# Antibody variants against a DUF1687 domain-containing protein

The target, a DUF1687 domain-containing protein: MFRFHKPLDTVTLFHKAGSPASMRVAALLKQVSAQATATATATEDQASDHSAQSAQQQQRAEFDLQITEDAPTPDQLKTILEYIGAPSVGAVIKGARTEAEALRTFKQKPDSFQWPLVVDWNNGRAAAGADESKILKMLNELNKEK

The starting antibody Fv: VH: QVQLQESGPGLVKPSETLSLTCTVSGFSLRVYGVHWVRQAPGKGLEWLGVILYQFPATYNTPFTSRLTISVDTSKNQFSLKLSSVTAADTAVYYCARQEDNSLDHWGQGTLVTVSS VL: EIVLTQSPDFQSVTPKEKVTITCRASQSVENYLHWYQQKPDQSPKLLIKHASELLSGIPSRFSGSGSGTDFTLTINSLEAEDAATYYCQQGLYEPNTFGQGTKLEIK

Folding the sequences together gives this model.
Amino acid sequence: MFRFHKPLDTVTLFHKAGSPASMRVAALLKQVSAQATATATATEDQASDHSAQSAQQQQRAEFDLQITEDAPTPDQLKTILEYIGAPSVGAVIKGARTEAEALRTFKQKPDSFQWPLVVDWNNGRAAAGADESKILKMLNELNKEK
Amino acid sequence: QVQLQESGPGLVKPSETLSLTCTVSGFSLRVYGVHWVRQAPGKGLEWLGVILYQFPATYNTPFTSRLTISVDTSKNQFSLKLSSVTAADTAVYYCARQEDNSLDHWGQGTLVTVSS
Amino acid sequence: EIVLTQSPDFQSVTPKEKVTITCRASQSVENYLHWYQQKPDQSPKLLIKHASELLSGIPSRFSGSGSGTDFTLTINSLEAEDAATYYCQQGLYEPNTFGQGTKLEIK
Repeated sequence: MFRFHKPLDTVTLFHKAGSPASMRVAALLKQVSAQATATATATEDQASDHSAQSAQQQQRAEFDLQITEDAPTPDQLKTILEYIGAPSVGAVIKGARTEAEALRTFKQKPDSFQWPLVVDWNNGRAAAGADESKILKMLNELNKEK
Repeated sequence: QVQLQESGPGLVKPSETLSLTCTVSGFSLRVYGVHWVRQAPGKGLEWLGVILYQFPATYNTPFTSRLTISVDTSKNQFSLKLSSVTAADTAVYYCARQEDNSLDHWGQGTLVTVSS
Repeated sequence: EIVLTQSPDFQSVTPKEKVTITCRASQSVENYLHWYQQKPDQSPKLLIKHASELLSGIPSRFSGSGSGTDFTLTINSLEAEDAATYYCQQGLYEPNTFGQGTKLEIK
């Protein structure tokens, strides 16, 4: 019994241990990941009965959750800033108003990086801060844009 | 357009259960949590709890034994049940949507009076 | 768990003057501190989120500052319509908590 496995999307949490905000986000993402895995398992078990039921798009598809306590690399940070967009760069790098300013500030003051940060690499999205609704909105909108 | 509206009986007898419904529109209950907040006449705001679909509700400590918050996404509704009420539970009850960790939209509130 | 203490409880203010309201948290809430305005017989209205981010449609005379435990709401030139009760709220810890409120009246 051999099946081809679709590669999972990767969602990274940049996590600061000991931060209450970051711990809330970590707990949320672990719960979302567990629910997405449970939904994927139930859908596979029922696929032979109702193949059209897979069109339901209101829940996040299964993903690989990566939790790191390391700050982003410079290349990762550049990508994150492109994803989150110019109005929000200050949420990633404290005090920055432009992408260029954020990159420069981070090189000089690595502690300017603001934790936590969630990144969905495959869909080009990022969410800064401990905002459960913002994070869930980001993750669940993925079912609309493949 | 984001809207929230509380509904339920305005008068509840002591020792009975207060039941309220918050009906929402303009946003997804699968993504946004709803909070319940109350305000006794002439007093400040008191946070009661929050629920996000498919996650356990969280309650303010004094209410953990009496309060149940639930969600029904098919009806676009959240519910509050507060058991064993007393006159101290007389208040305006609000539901509010969480966005960016803040409460960005509120219902108009509904007054519940606990009286014999 | 997190106590938010506002100051003052009450202030009577002349129009066009600057008003400062403070909120002190019993422990750090980082920047997860929000300000609400409530007029009589109305629901609270979010003015400022994350300590200093002014909501769309809120007059620029309102501003917020602070982080950690000490926060300030400022109204730079008070208008008559600003007579209301103002609340701070933290959303970082559960249970969420509100300050006791600051009532502003117009002289």

The site spans two stretches of the target, Ser19 to Gln35 and Ala130 to Asn140, both largely helical, together with Gln58 and Gln59. Antibody residues are marked heavy or light and numbered sequentially along each chain. Every structure and outcome described here is computed, and none is measured. Each variant is compared with the template, the best design so far.

1. Heavy Asp100, in CDR-H3, forms a salt bridge with target Lys134 and lies near the like charge of Asp131. What does Asp100Ile do? Predicted affinity is far lower, and no reliable binding pose emerges. A branched hydrocarbon side chain probably suits this charged patch poorly.

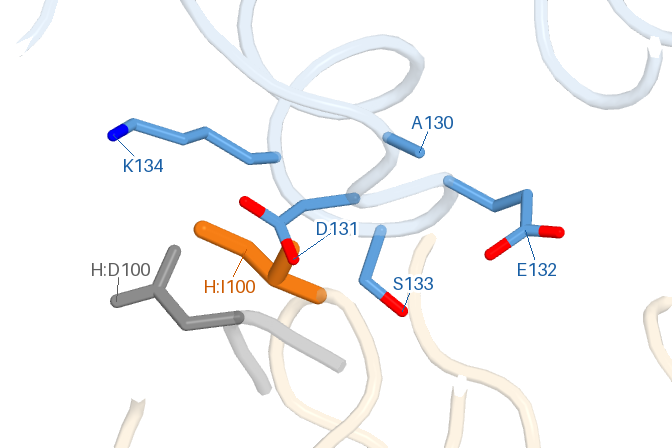
Heavy Asp100Ile laid onto the template's pose by target Asp131 and Lys134, with the old side chain gray, the new one orange and target residues blue. Dashes in these pictures mark polar contacts in a single prediction; the discussion ignores those that don't recur across predictions.

2. How does heavy Asp100Leu fare in the same spot beside target Asp131 and Lys134? It too is expected to reduce affinity greatly, leaving the complex uncertain. Leucine branches farther from the backbone than isoleucine, so lost polarity seems a likelier cause than shape.

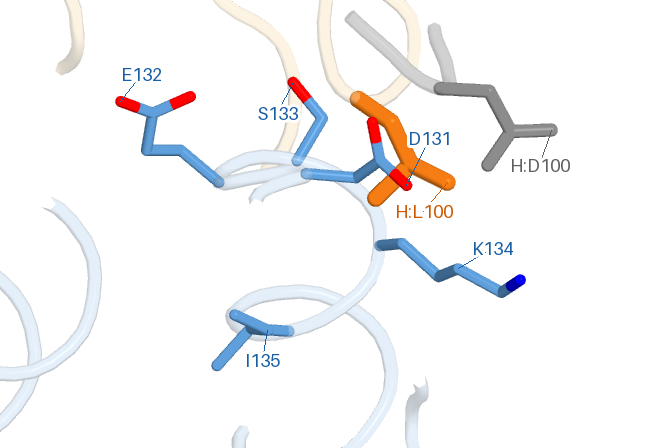
Heavy Asp100Leu laid onto the template's pose, with target Asp131 through Ile135.

3. Heavy Leu52, in CDR-H2, rests against target Leu136. What follows from Leu52Val? Predicted affinity is lower. Valine only grazes target Glu132, Ser133 and Leu136, although light Glu30 gains a hydrogen bond to the backbone of target Ala21. The shorter side chain apparently cannot maintain the hydrophobic contact.

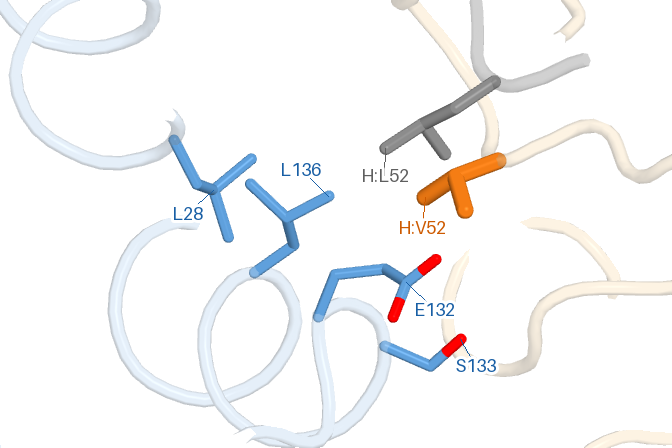
Heavy Leu52Val with target Leu28, Glu132, Ser133 and Leu136.

4. Heavy Val31, in CDR-H1, lies against target Leu136, Lys137 and Asn140. What is the effect of Val31Tyr? The mutation is expected to enhance affinity, and this variant becomes the template. Tyrosine keeps those contacts and reaches target Lys144, so its ring probably helps by covering more of the helix.

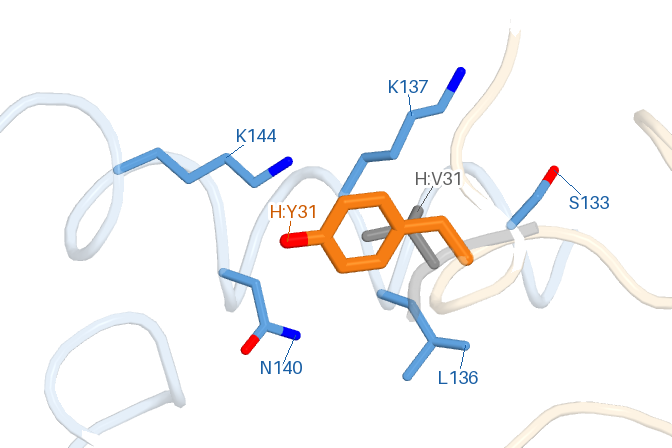
Heavy Val31Tyr with target Leu136, Lys137, Asn140 and Lys144.

5. What happens when heavy Leu52Pro replaces the leucine that meets target Leu136? Predicted affinity is much lower, and the antibody cannot be placed with confidence. Proline has little reach and restricts the backbone, so it may both remove the contact and distort CDR-H2.

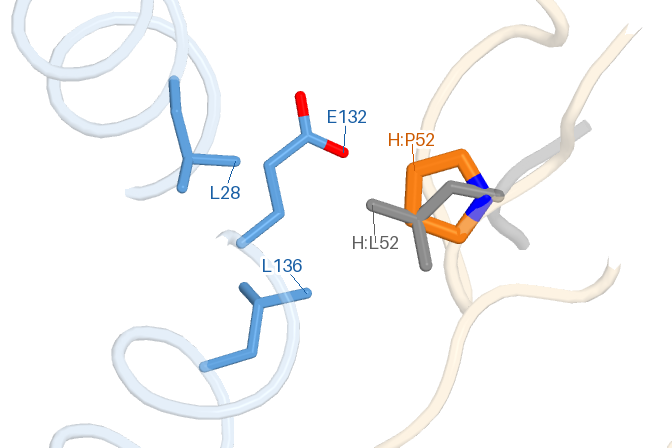
Heavy Leu52Pro with target Leu28, Glu132 and Leu136.

6. Heavy Phe55, in CDR-H2, sets its ring against target Leu28 and Gln31. How does Phe55Ser compare? Its predicted affinity is lower. Serine makes a hydrogen bond to target Gln31, while light Glu30 loses one to target Ser19. A small polar contact seems a poor exchange for the ring's nonpolar surface.

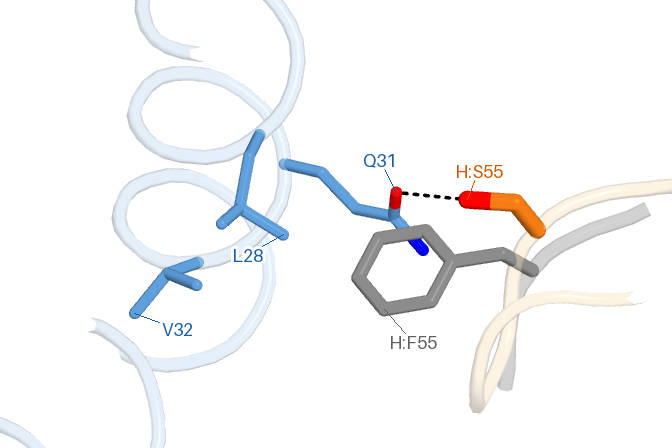
Heavy Phe55Ser with target Leu28, Gln31 and Val32.

7. In the current template, heavy Asp100 touches target Asp131, makes a backbone hydrogen bond to it and pairs with target Lys134. What does Asp100Asn do? Predicted affinity is about the same, and the template stays. Asparagine still touches target Asp131, and relief from repulsion may offset the lost bonds. Given the isoleucine and leucine results, polarity appears to matter more here than charge.

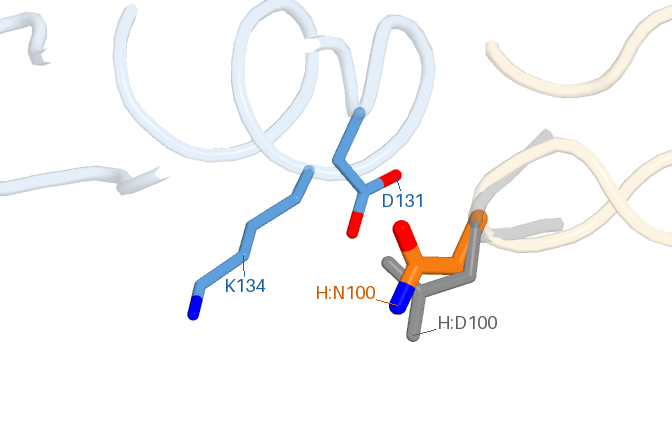
Heavy Asp100Asn with target Asp131 and Lys134.

8. Heavy Glu99, in CDR-H3, only brushes target Asp131, Ser133 and Lys137. What comes of Glu99Val? It is expected to reduce affinity. Valine retains a faint contact with target Asp131. Elsewhere, heavy Asn101 gains a hydrogen bond to the backbone of target Ala130, and light Glu94 approaches the like charge of target Glu132. These mixed changes do not clearly explain the result.

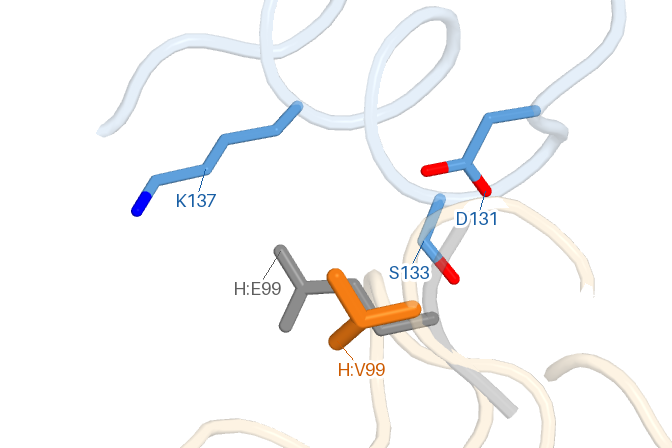
Heavy Glu99Val with target Asp131, Ser133 and Lys137.

9. Light Leu92, in CDR-L3, covers target Pro20 and Ala21, and its backbone hydrogen-bonds to target Arg24. How does Leu92Pro fare? Predicted affinity is far lower, with no dependable pose. Proline may bend the loop out of the shape that supports these contacts.

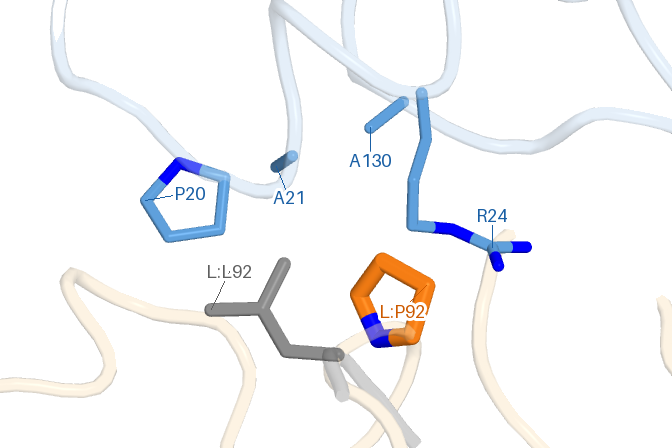
Light Leu92Pro with target Pro20, Ala21, Arg24 and Ala130.

10. What does heavy Phe55Trp do where phenylalanine meets target Leu28 and Gln31? It is expected to reduce affinity sharply. No trustworthy pose is available to inspect, but the larger indole ring may not fit against this helix.

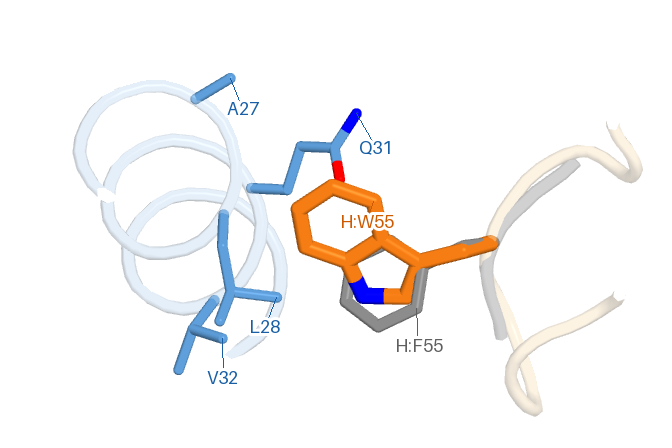
Heavy Phe55Trp laid onto the template's pose, with target Ala27, Leu28, Gln31 and Val32.

11. Light Tyr93, in CDR-L3, leans on target Pro20. What follows from Tyr93Arg? Predicted affinity is lower. Arginine makes only glancing contact with target Pro20 and Arg24. Aromatic faces pair well with proline rings, and a flexible, charged side chain is probably a poor substitute.

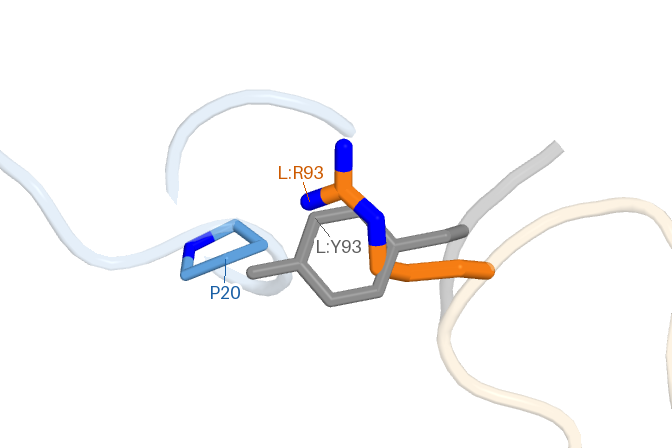
Light Tyr93Arg with target Pro20.

12. Heavy Asn101, in CDR-H3, has only marginal contact with target Arg24 and Ala130. How does Asn101Leu compare? Predicted affinity is higher, and the mutation joins the template. Leucine settles against target Arg24, Ala130 and Asp131, with a backbone hydrogen bond to Asp131. Hydrogen bonds elsewhere are both gained and lost, and heavy Asp100 no longer brings its charge close to target Asp131. Better filling of the space beside target Arg24 plausibly contributes.

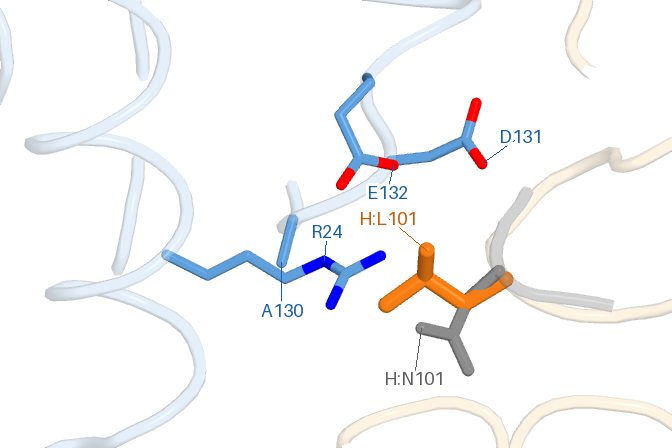
Heavy Asn101Leu with target Arg24, Ala130, Asp131 and Glu132.

13. Heavy Phe55 now contacts target Leu136 as well as Leu28 and Gln31. What is the effect of Phe55Ile? The mutation is expected to reduce affinity. Isoleucine scarcely reaches the two target leucines, and heavy Leu52 loses its contact with target Leu136. Taken with serine and tryptophan, this suggests that the position needs phenylalanine's size and flat shape.

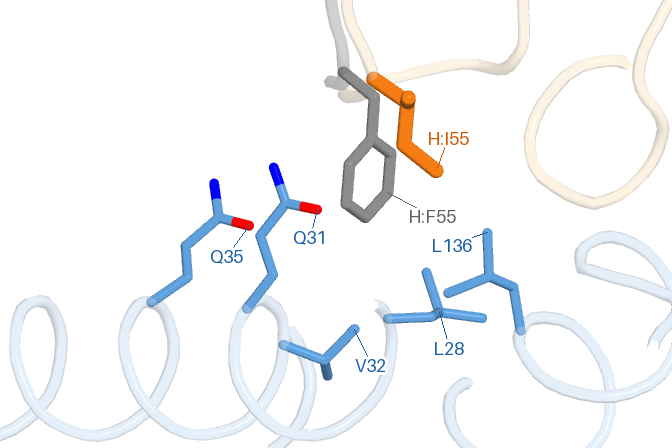
Heavy Phe55Ile with target Leu28, Gln31 and Leu136.

14. Heavy Gly33, in CDR-H1, makes a backbone hydrogen bond to target Ser133. What does Gly33Arg do? It is expected to enhance affinity and is carried into the template. Arginine lies against target Glu132 and forms a salt bridge with it. Heavy Tyr31 gains contact with target Leu136, and heavy Tyr32 with target Lys137. These gains seem to outweigh some lost hydrogen bonds and the nearby positive charge of target Arg24.

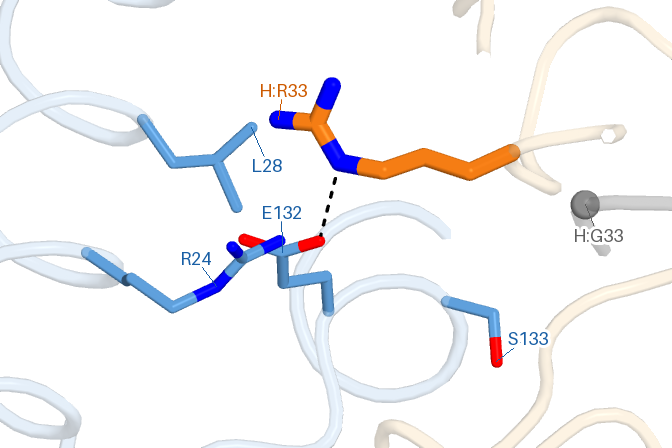
Heavy Gly33Arg with target Arg24, Leu28, Glu132 and Ser133.

15. Heavy Tyr31 lies along target Leu136, Lys137 and Asn140. What comes of Tyr31Arg? Predicted affinity is much lower, and the pose is unresolved. Valine and tyrosine both offer an uncharged packing surface, whereas arginine would put a positive charge near target Lys137, a likely source of repulsion.

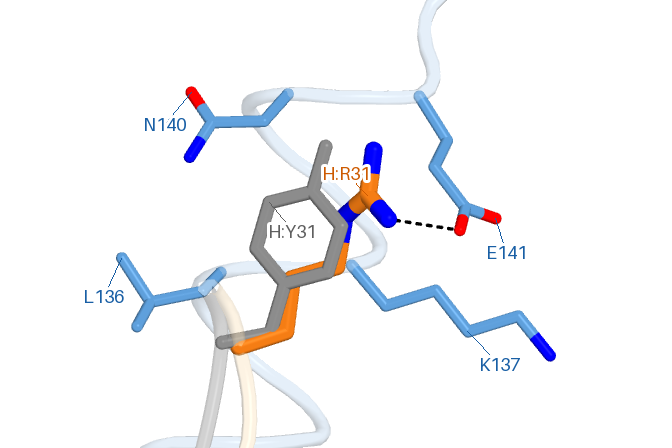
Heavy Tyr31Arg with target Leu136, Lys137, Asn140 and Glu141.

16. Heavy Arg30, in CDR-H1, hydrogen-bonds to target Gln58. How does Arg30Leu fare? Predicted affinity is essentially unchanged, so the template keeps arginine. Leucine loses the bond and just skims target Leu136, while heavy Tyr31 gains contact with target Glu141. The bond may be worth little, or the new contact may compensate.

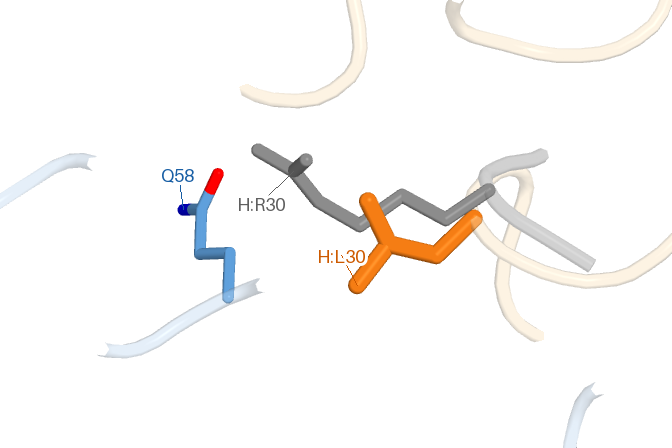
Heavy Arg30Leu with target Gln58.

The best design combines heavy Val31Tyr, Gly33Arg and Asn101Leu. Its predicted affinity is far higher than that of the starting antibody, and its interface is modelled with confidence.

Its sequence: VH: QVQLQESGPGLVKPSETLSLTCTVSGFSLRYYRVHWVRQAPGKGLEWLGVILYQFPATYNTPFTSRLTISVDTSKNQFSLKLSSVTAADTAVYYCARQEDLSLDHWGQGTLVTVSS VL: EIVLTQSPDFQSVTPKEKVTITCRASQSVENYLHWYQQKPDQSPKLLIKHASELLSGIPSRFSGSGSGTDFTLTINSLEAEDAATYYCQQGLYEPNTFGQGTKLEIK

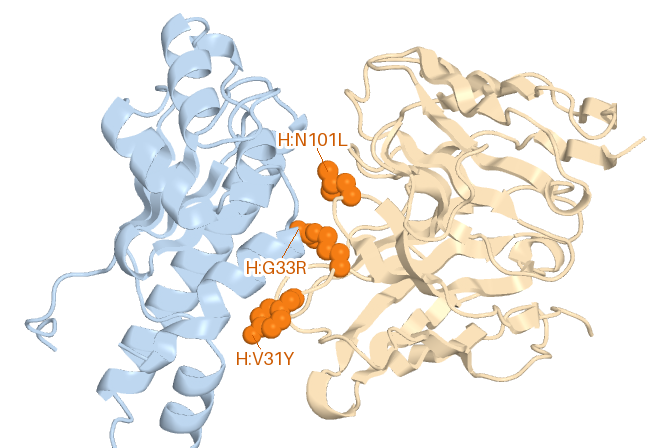
The whole final complex, with the target pale blue, the antibody pale orange and the side chains that differ from the start as orange spheres.

Against this target, the predictions favor well-fitted nonpolar and aromatic side chains around a few charge pairs. On the heavy chain, that means tyrosine at 31 along target Leu136, Lys137 and Asn140, arginine at 33 paired with target Glu132, and leucine at 101 against target Arg24. Heavy 52 does best with leucine's reach to target Leu136, and heavy 55 with a phenyl ring on target Leu28 and Gln31. Light Leu92 and Tyr93 are favored over the replacements tried for covering the patch around target Pro20.

Heavy 100 is predicted to need a small polar residue, either aspartate or asparagine, while heavy 30 accepts arginine or leucine. The predictions argue against proline at heavy 52 or light 92, aliphatic residues at heavy 99 or 100, arginine at heavy 31 or light 93, and either shrinking or enlarging the side chain at heavy 55.